A nanobody against a 4'-phosphopantetheinyl transferase domain

The surface this nanobody covers is made of short stretches of helix, the turn between two of them, and an arginine-bearing loop near the N terminus. It belongs to a 4'-phosphopantetheinyl transferase domain-containing protein from Sphingomonadaceae. All the structures and outcomes described here were predicted by computer, and none was measured.

The target sequence: MHAPVWHTGALPRRFAVGDAPFAWVVRLDDPIVETMARQAPLRSSDLADLASRPQAGMRSLRRQLTKVLIALASGAHPDSISIERLPAGALRVTAPEGWHVSVAGHWPHAAIAIARCPLGVDIEPIGALPPPPDALTIGERHQLRHGTAQDALRRWTAKEAHAKAWGVAAQIDPAHIHTCVSGNQLTAMSREGRTLCDLANLGGLLAALARPVWCGRSNT

The starting nanobody, a VHH of 120 residues: QVQLQESGGGLVQPGGSLRLSCAASGLTFDPRFMSWYRQAPGKERELVATTNLDGSSTQYADSVKGRFTISRDNAKNTVSLQMNSLKPEDTAVYYCNLMGLDDGILVTYWGQGTQVTVSS

Computed backbone of the complex, before any changes:
Amino acid sequence: MHAPVWHTGALPRRFAVGDAPFAWVVRLDDPIVETMARQAPLRSSDLADLASRPQAGMRSLRRQLTKVLIALASGAHPDSISIERLPAGALRVTAPEGWHVSVAGHWPHAAIAIARCPLGVDIEPIGALPPPPDALTIGERHQLRHGTAQDALRRWTAKEAHAKAWGVAAQIDPAHIHTCVSGNQLTAMSREGRTLCDLANLGGLLAALARPVWCGRSNT
Amino acid sequence: QVQLQESGGGLVQPGGSLRLSCAASGLTFDPRFMSWYRQAPGKERELVATTNLDGSSTQYADSVKGRFTISRDNAKNTVSLQMNSLKPEDTAVYYCNLMGLDDGILVTYWGQGTQVTVSS
């Protein structure tokens, strides 16, 4: 399973999304964002979905940038990108086929991750408060007994990404997601399954990307 | 600095054919998408056909599938639209559109439009 490509700011002249996810972290108050967002129109279904949610302006920009990213990666025109919200709150790309997306926001920042396999992404400010101890499993508290607040925040951010990868973020209790560090790997487990979690520090943001472990399987 | 010049519009009878052409000059980036849009009086502009850099992703509006063919010549920075079996409903101003990453920012440019009129 190839590590995610983490990118910030203006997009590279060329990029591809193959076995590795592509995660774009951007400031929504950057003037270049509005220029790019204008290139991907919101459809009536997008507007209906966004009108019922808080922070509709920020969410509209993020939706438009999501379409831009998928268009550039897939070669499909931005006008032809179709995204719907599932009843549990997760986003699904219905056109083009075979693309998966997860988004996260912490104003003014947004993360948009795309892949050819299911995934979840979350971002937190590095200085954010760690989760309360009752949001951690017994095993996590044991592993963190000599750890820092930052170590706990890393586990929390991974739990959020894990829940999004399974489309259950609005329903699942974080205490029912177990994270484990073994060597250089962070994994998360819940009744839905197991994810491999990748973390990055991106200019004062802690980012996590989670993928089901079966996504990296190869016939070779 | 980027300029798009359309040509090939005109008056044609139902069932006839036209070929639109659009030449781009002043480009500082590779166009990721070259497209044709149309706008009939009193209606919003709609995407008619689009193709990407190597033609691997080419898309048409449902109303024109099987009748229209988009093609591009990257050496000349030209995109064309072959329009066959024209119907009165195809009457519109047709606009060339070009979209790509200019220094990491996705930008678009429009032509001035060429009129296509299909009437008996």

Numbering runs sequentially along each chain, without an antibody scheme. In the starting model, CDR1 laid Phe33 across the target's Ala71 and its Gly75 to Pro78 turn, while Asp30 and Arg32 reached the N-terminal loop. From CDR2, Thr50 touched target His77 and Gln59 hydrogen-bonded to target Ser80, and framework Tyr37 bonded to target Asp79. CDR3 spread Met99, Leu101, Ile105, Leu106 and Thr108 over the helices. Each round mutated the best design so far and was compared with it.

The first round put valine in place of the binder's Arg32, leucine in place of Ser35 and glutamate in place of Leu101. The variant was expected to be a much weaker binder and was dropped. Arg32 had bonded to the backbone of target Arg13, both it and Leu101 had rested against target Leu72, and Ser35 had grazed target His77. The variant could not be placed reliably on the target. A carboxylate beside a leucine is a plausible cost, but any of the three mutations could have contributed.

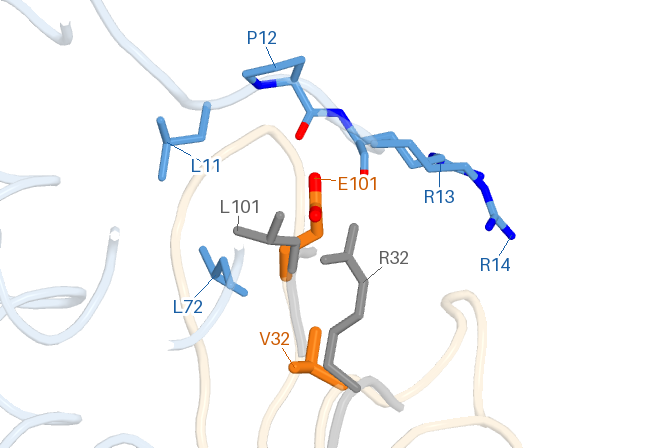
Glu101 and Val32, laid onto the earlier pose near target Arg13, Arg14 and Leu72, with old side chains gray, new ones orange and target residues blue. Only one of the repeated predictions is pictured each time, with dashes for its possible hydrogen bonds; the text follows the consensus of the predictions, so the two can differ.

Round two tried arginine in place of Leu53, in CDR2. Predicted binding was essentially unchanged, and the starting design stayed. Neither side chain made a lasting contact with the target. The salt bridge from binder Asp30 to target Arg14 disappeared, which suggests that little depended on it.

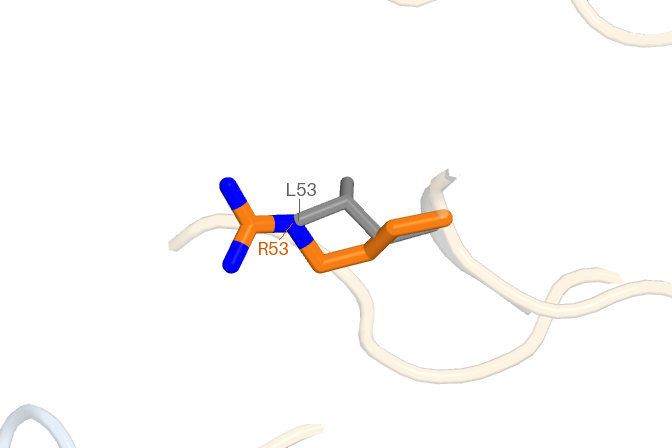
Arginine in place of Leu53, with no target residue close enough to draw.

In round three, tryptophan went in place of Leu53, arginine in place of Ser57 and arginine in place of Asp103. This was expected to be a stronger binder, and all three mutations were carried forward. Ser57 had only skimmed target Gly75 and Ala76, whereas Arg57 lay against both, and binder Gln59 gained a hydrogen bond to the backbone of target His77. Trp53 just reached target Arg14, and Arg103, like the aspartate before it, only brushed target Ala10. A long side chain suits a turn with so little side-chain cover of its own, so Arg57 is an attractive explanation, though it was not tested alone.

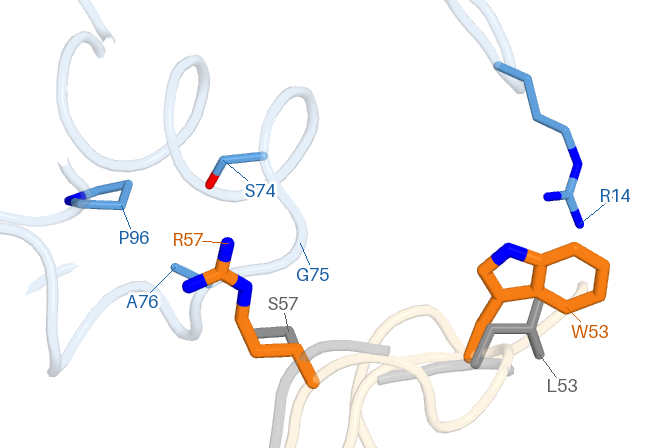
Arg57 and Trp53 with target Arg14, Gly75 and Ala76.

Round four introduced tyrosine in place of Trp53, serine in place of Arg57 and isoleucine in place of Thr108. The result was expected to bind far more weakly and was not kept. Locally it looked reasonable: Tyr53 leaned on target Arg14, Ser57 bonded to the backbone of target Gly75 while giving up Ala76, and Ile108 still touched target Gln39. Elsewhere in CDR3, however, Met99 left Gln39, and Gly104 lost its backbone hydrogen bond to target Leu11. The bulkier, nonpolar residue at 108 may have shifted the loop, although the loss of Arg57 could also have mattered.

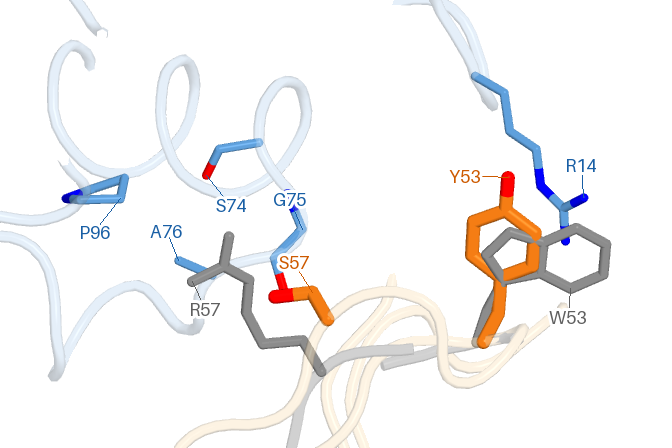
Ser57 and Tyr53 with target Arg14, Gly75 and Ala76.

Round five made one mutation, serine in place of Thr108. A stronger binder was expected, and it became the best design so far. Threonine had simply rested against target Gln39, while serine hydrogen-bonded to it. Shedding the methyl group presumably let the hydroxyl turn toward the glutamine amide. The gain came even though binder Arg32 lost a bond to the backbone of target Leu72 and binder Asn52 eased away from target Gly75.

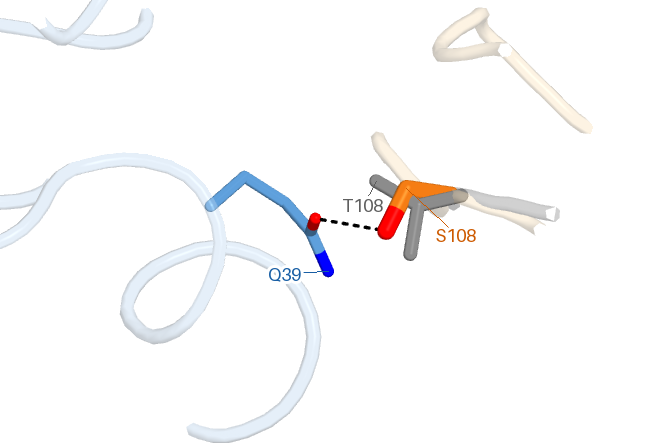
Serine in place of Thr108, beside target Gln39.

For round six, isoleucine went in place of Pro31, proline in place of Arg32 and isoleucine in place of Thr58. Binding was expected to stay about the same, so the mutations were not adopted. Positions 31 and 58 had no persistent target contact before or after. Pro32 kept the contact with target Leu72 and gave up the bond to the Arg13 backbone, but it also removed a positive charge from beside target Arg14. Binder Asn52 settled back on Gly75, while Leu101 left Leu72 and Leu106 left target Met36. These gains and losses may have cancelled.

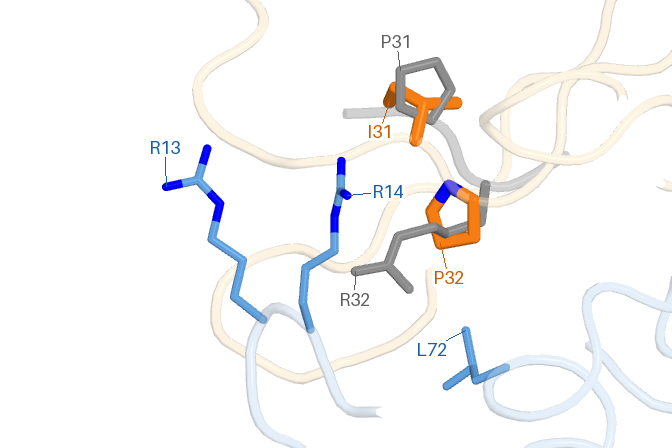
Pro32 and Ile31 with target Arg13, Arg14 and Leu72.

Round seven placed serine at the binder's Phe33, tyrosine at Ile105 and histidine at Val107. This variant was expected to be a far weaker binder and was discarded. Phe33 had covered the target's Ala71 and the turn, Ile105 had fitted against target Ile32, Thr35 and Met36, and Val107 had lightly touched target Thr35 and Gln39. No trustworthy complex emerged. Serine cannot cover what a phenyl ring does, and tyrosine may be too large for the helix site, so both hydrophobic patches were probably disturbed at once.

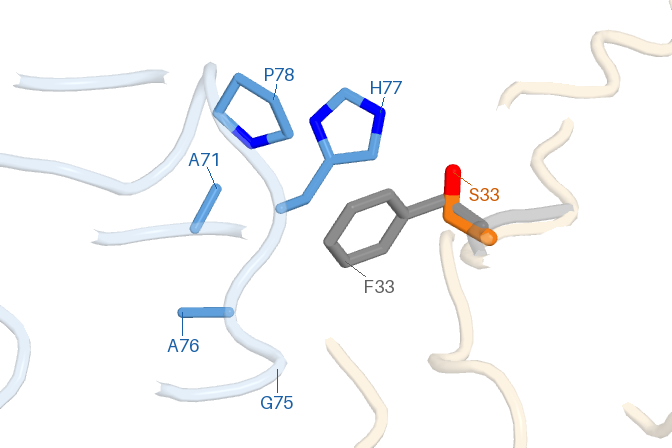
Serine in place of Phe33, laid onto the earlier pose by target Ala71 and Gly75 to Pro78.

Round eight used proline in place of Thr50, serine in place of Asn52 and glutamine in place of Ser108. Expected binding fell sharply, and the round five design stood. None of the new residues stayed in touch with the target, so Thr50's contact with His77, Asn52's light touch on Gly75 and Ser108's bond to Gln39 were all gone. Binder Gln59 also lost its bonds to target His77 and Ser80, and Met99 slipped off Gln39. Arg32 regained its bond to the target's Leu72 backbone, evidently too little compensation. Proline may have distorted the strand leading into CDR2, and glutamine may be too long to bond where serine did.

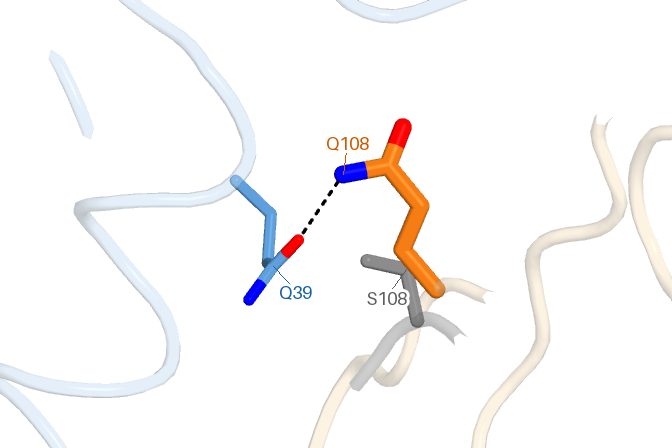
Glutamine in place of Ser108, with target Gln39.

Round nine combined isoleucine in place of Pro31, proline in place of Arg32 and arginine in place of Trp53. It was expected to be a stronger binder and took over as the best design so far. As in round six, Ile31 made no lasting contact, and Pro32 sat on target Leu72 without the Arg13 bond or the like charge near Arg14. Asn52 again closed onto target Gly75, Leu106 left target Met36, and Leu101 came away from target Arg13 and Leu72. Arg53 lost the tryptophan's faint touch on Arg14. The contacts do not explain why this fared better than round six; either removing Trp53 or keeping Thr58 could be responsible.

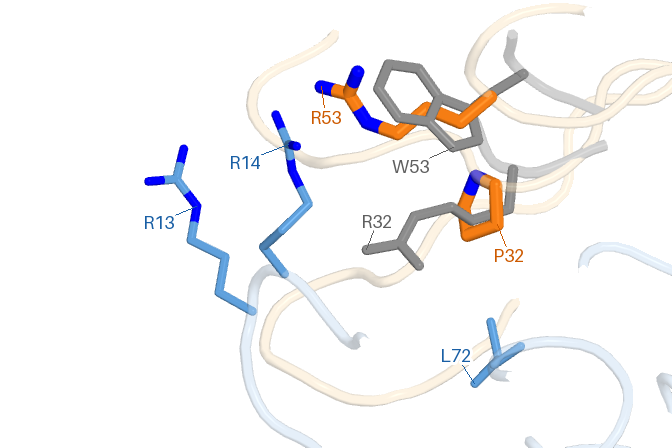
Pro32 and Arg53 with target Arg13, Arg14 and Leu72.

In round ten, tryptophan went in place of Pro32, phenylalanine in place of Met99 and valine in place of Leu106. The variant was expected to be a much weaker binder and went no further. Trp32 still met target Leu72, and Phe99 still met target Gln39 and Pro78. The shorter Val106 kept Gln39 but exchanged target Val68 for Met36. Binder Ser35 and Tyr37 picked up bonds to target His77 and Asp79, yet Ser108 lost its bond to Gln39, Ile105 lost target Thr35 and Asn52 lost target Gly75. The altered shapes seem to have reseated the binder, and the new hydrogen bonds did not make up for it.

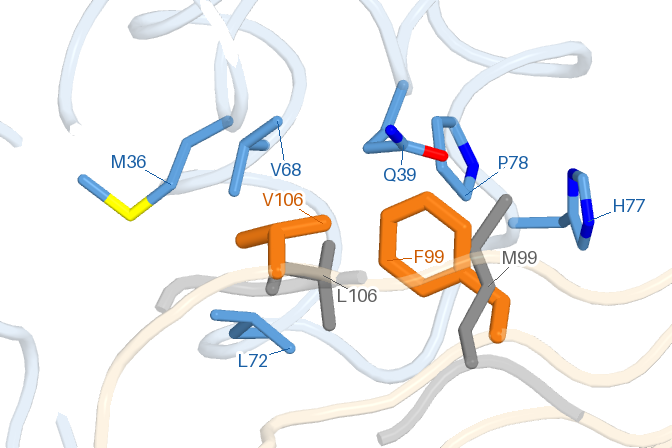
Val106 and Phe99 with target Met36, Gln39, Val68 and Pro78.

Round eleven tested glycine in place of Arg53. No real change in binding was expected, and arginine was retained. Neither residue held a contact with the target. Since the whole side chain could go, round nine's gain probably owed little to the arginine itself.

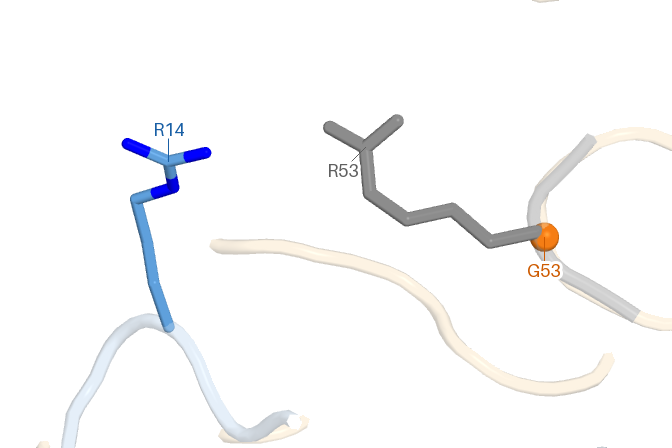
Glycine in place of Arg53, with target Arg14.

Round twelve tested asparagine in place of Phe33. That mutation alone was expected to make a far weaker binder, and it was rejected. The ring had spanned target Ala71, Gly75, Ala76, His77 and Pro78, and without it the complex could not be modelled with confidence. Small residues and a proline offer a shallow surface suited to a flat, nonpolar ring, which a short polar amide would cover poorly.

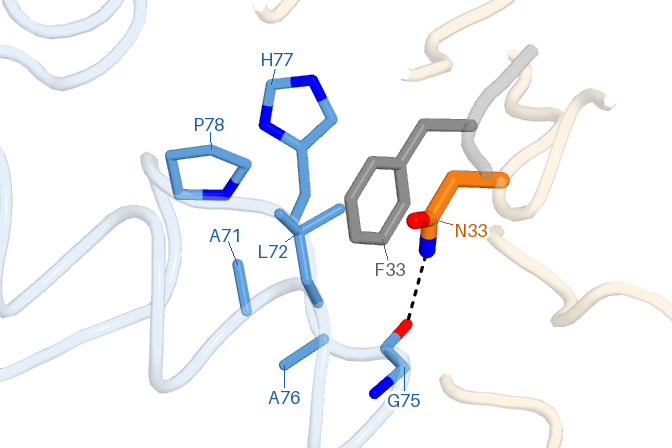
Asparagine in place of Phe33, with target Ala71, Leu72 and Gly75 to Pro78.

Round thirteen brought lysine in place of the binder's Pro32, glycine in place of Asn52 and leucine in place of Gly104. A much weaker binder was expected, and none of these was kept. The original residues had touched target Leu72, touched Gly75 and bonded to the Leu11 backbone, respectively, and the variant found no dependable binding position. A side chain at 104 could obstruct the close approach of the two backbones, and lysine returned a positive charge near the target's arginines, but the effects cannot be separated.

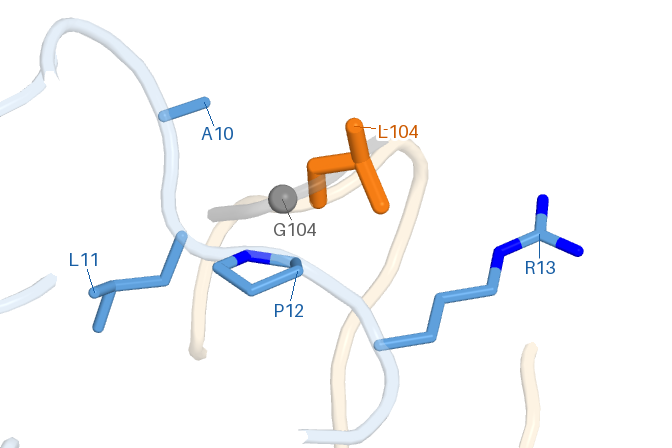
Leucine in place of Gly104, with target Ala10 to Arg13.

Round fourteen had asparagine in place of Gln59, phenylalanine in place of Arg103 and isoleucine in place of Val107. It was expected to be a weaker binder and was set aside. Asn59, one methylene shorter, made neither of glutamine's bonds to the target's His77 backbone and Ser80. Phe103 only brushed target Ala10, as arginine had. Ile107 firmed up a marginal contact with target Thr35, and binder Arg53 and Leu101 reached target Arg13. The lost reach at 59 is the likeliest cause of the decline.

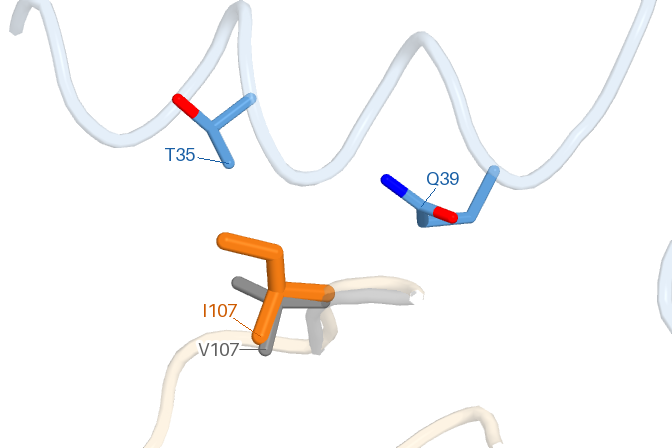
Isoleucine in place of Val107, with target Thr35 and Gln39.

Round fifteen put glycine in place of the binder's Asp30, arginine in place of Pro32 and leucine in place of Phe33. Binding was expected to be far weaker, and the round nine design was kept. Asp30 had only grazed target Arg13, Pro32 had touched target Leu72 and Phe33 had covered the turn; the variant's placement was too uncertain to read. Earlier designs had accommodated Arg32, so suspicion falls mainly on Leu33, which is hydrophobic but lacks the breadth of a ring.

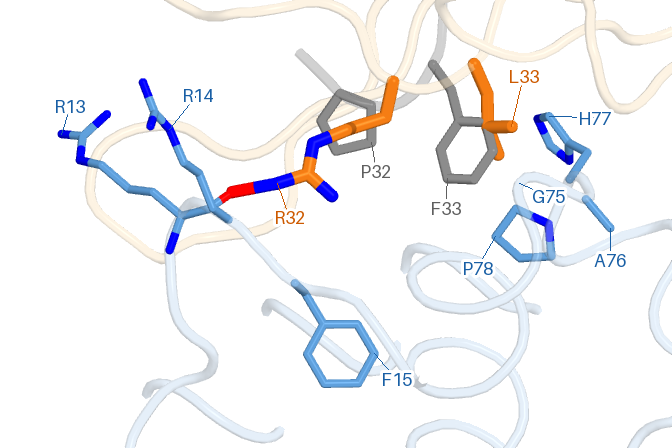
Leu33 and Arg32 with target Arg13, Arg14 and Gly75 to Pro78.

The best design overall was therefore that of round nine, carrying Ile31, Pro32, Arg53, Arg57, Arg103 and Ser108. It was expected to be a much stronger binder than the starting nanobody, and its interface was modelled with confidence.

Its sequence: QVQLQESGGGLVQPGGSLRLSCAASGLTFDIPFMSWYRQAPGKERELVATTNRDGSRTQYADSVKGRFTISRDNAKNTVSLQMNSLKPEDTAVYYCNLMGLDRGILVSYWGQGTQVTVSS

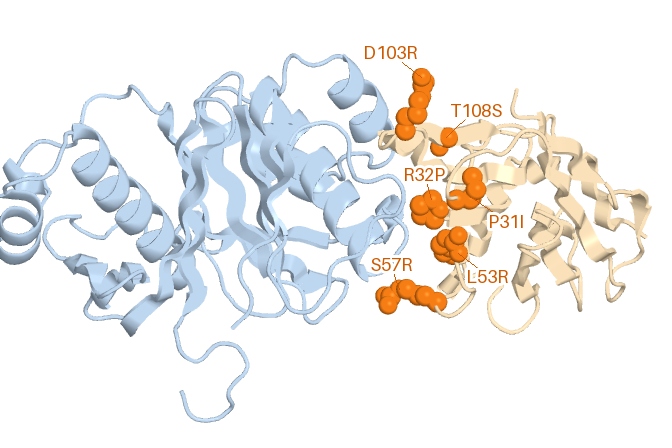
The final complex, with the target pale blue, the binder pale orange and side chains that differ from the start as orange spheres.

The predictions favor a binder that holds both the target's Gly75 to Pro78 turn and the helix bearing Gln39. At the turn they favor phenylalanine at binder position 33, supported by Thr50, Asn52, a long Arg57 and a glutamine at 59 that can reach His77 and Ser80. On the helices they favor nonaromatic, hydrophobic side chains at binder positions 99, 105 and 106, and a small hydroxyl at 108 to bond with target Gln39, the one gain traced to a single mutation. Glycine at 104 suits the backbone pairing with target Leu11, and proline at 32 covers target Leu72 without putting charge near Arg14, while position 53 appears to need no side chain. The clearest thing to avoid is replacing the ring at 33. Shortening 59, enlarging 104 or 108, and putting aromatics at 99 or 105 also accompanied weaker predicted binding, though always alongside other mutations.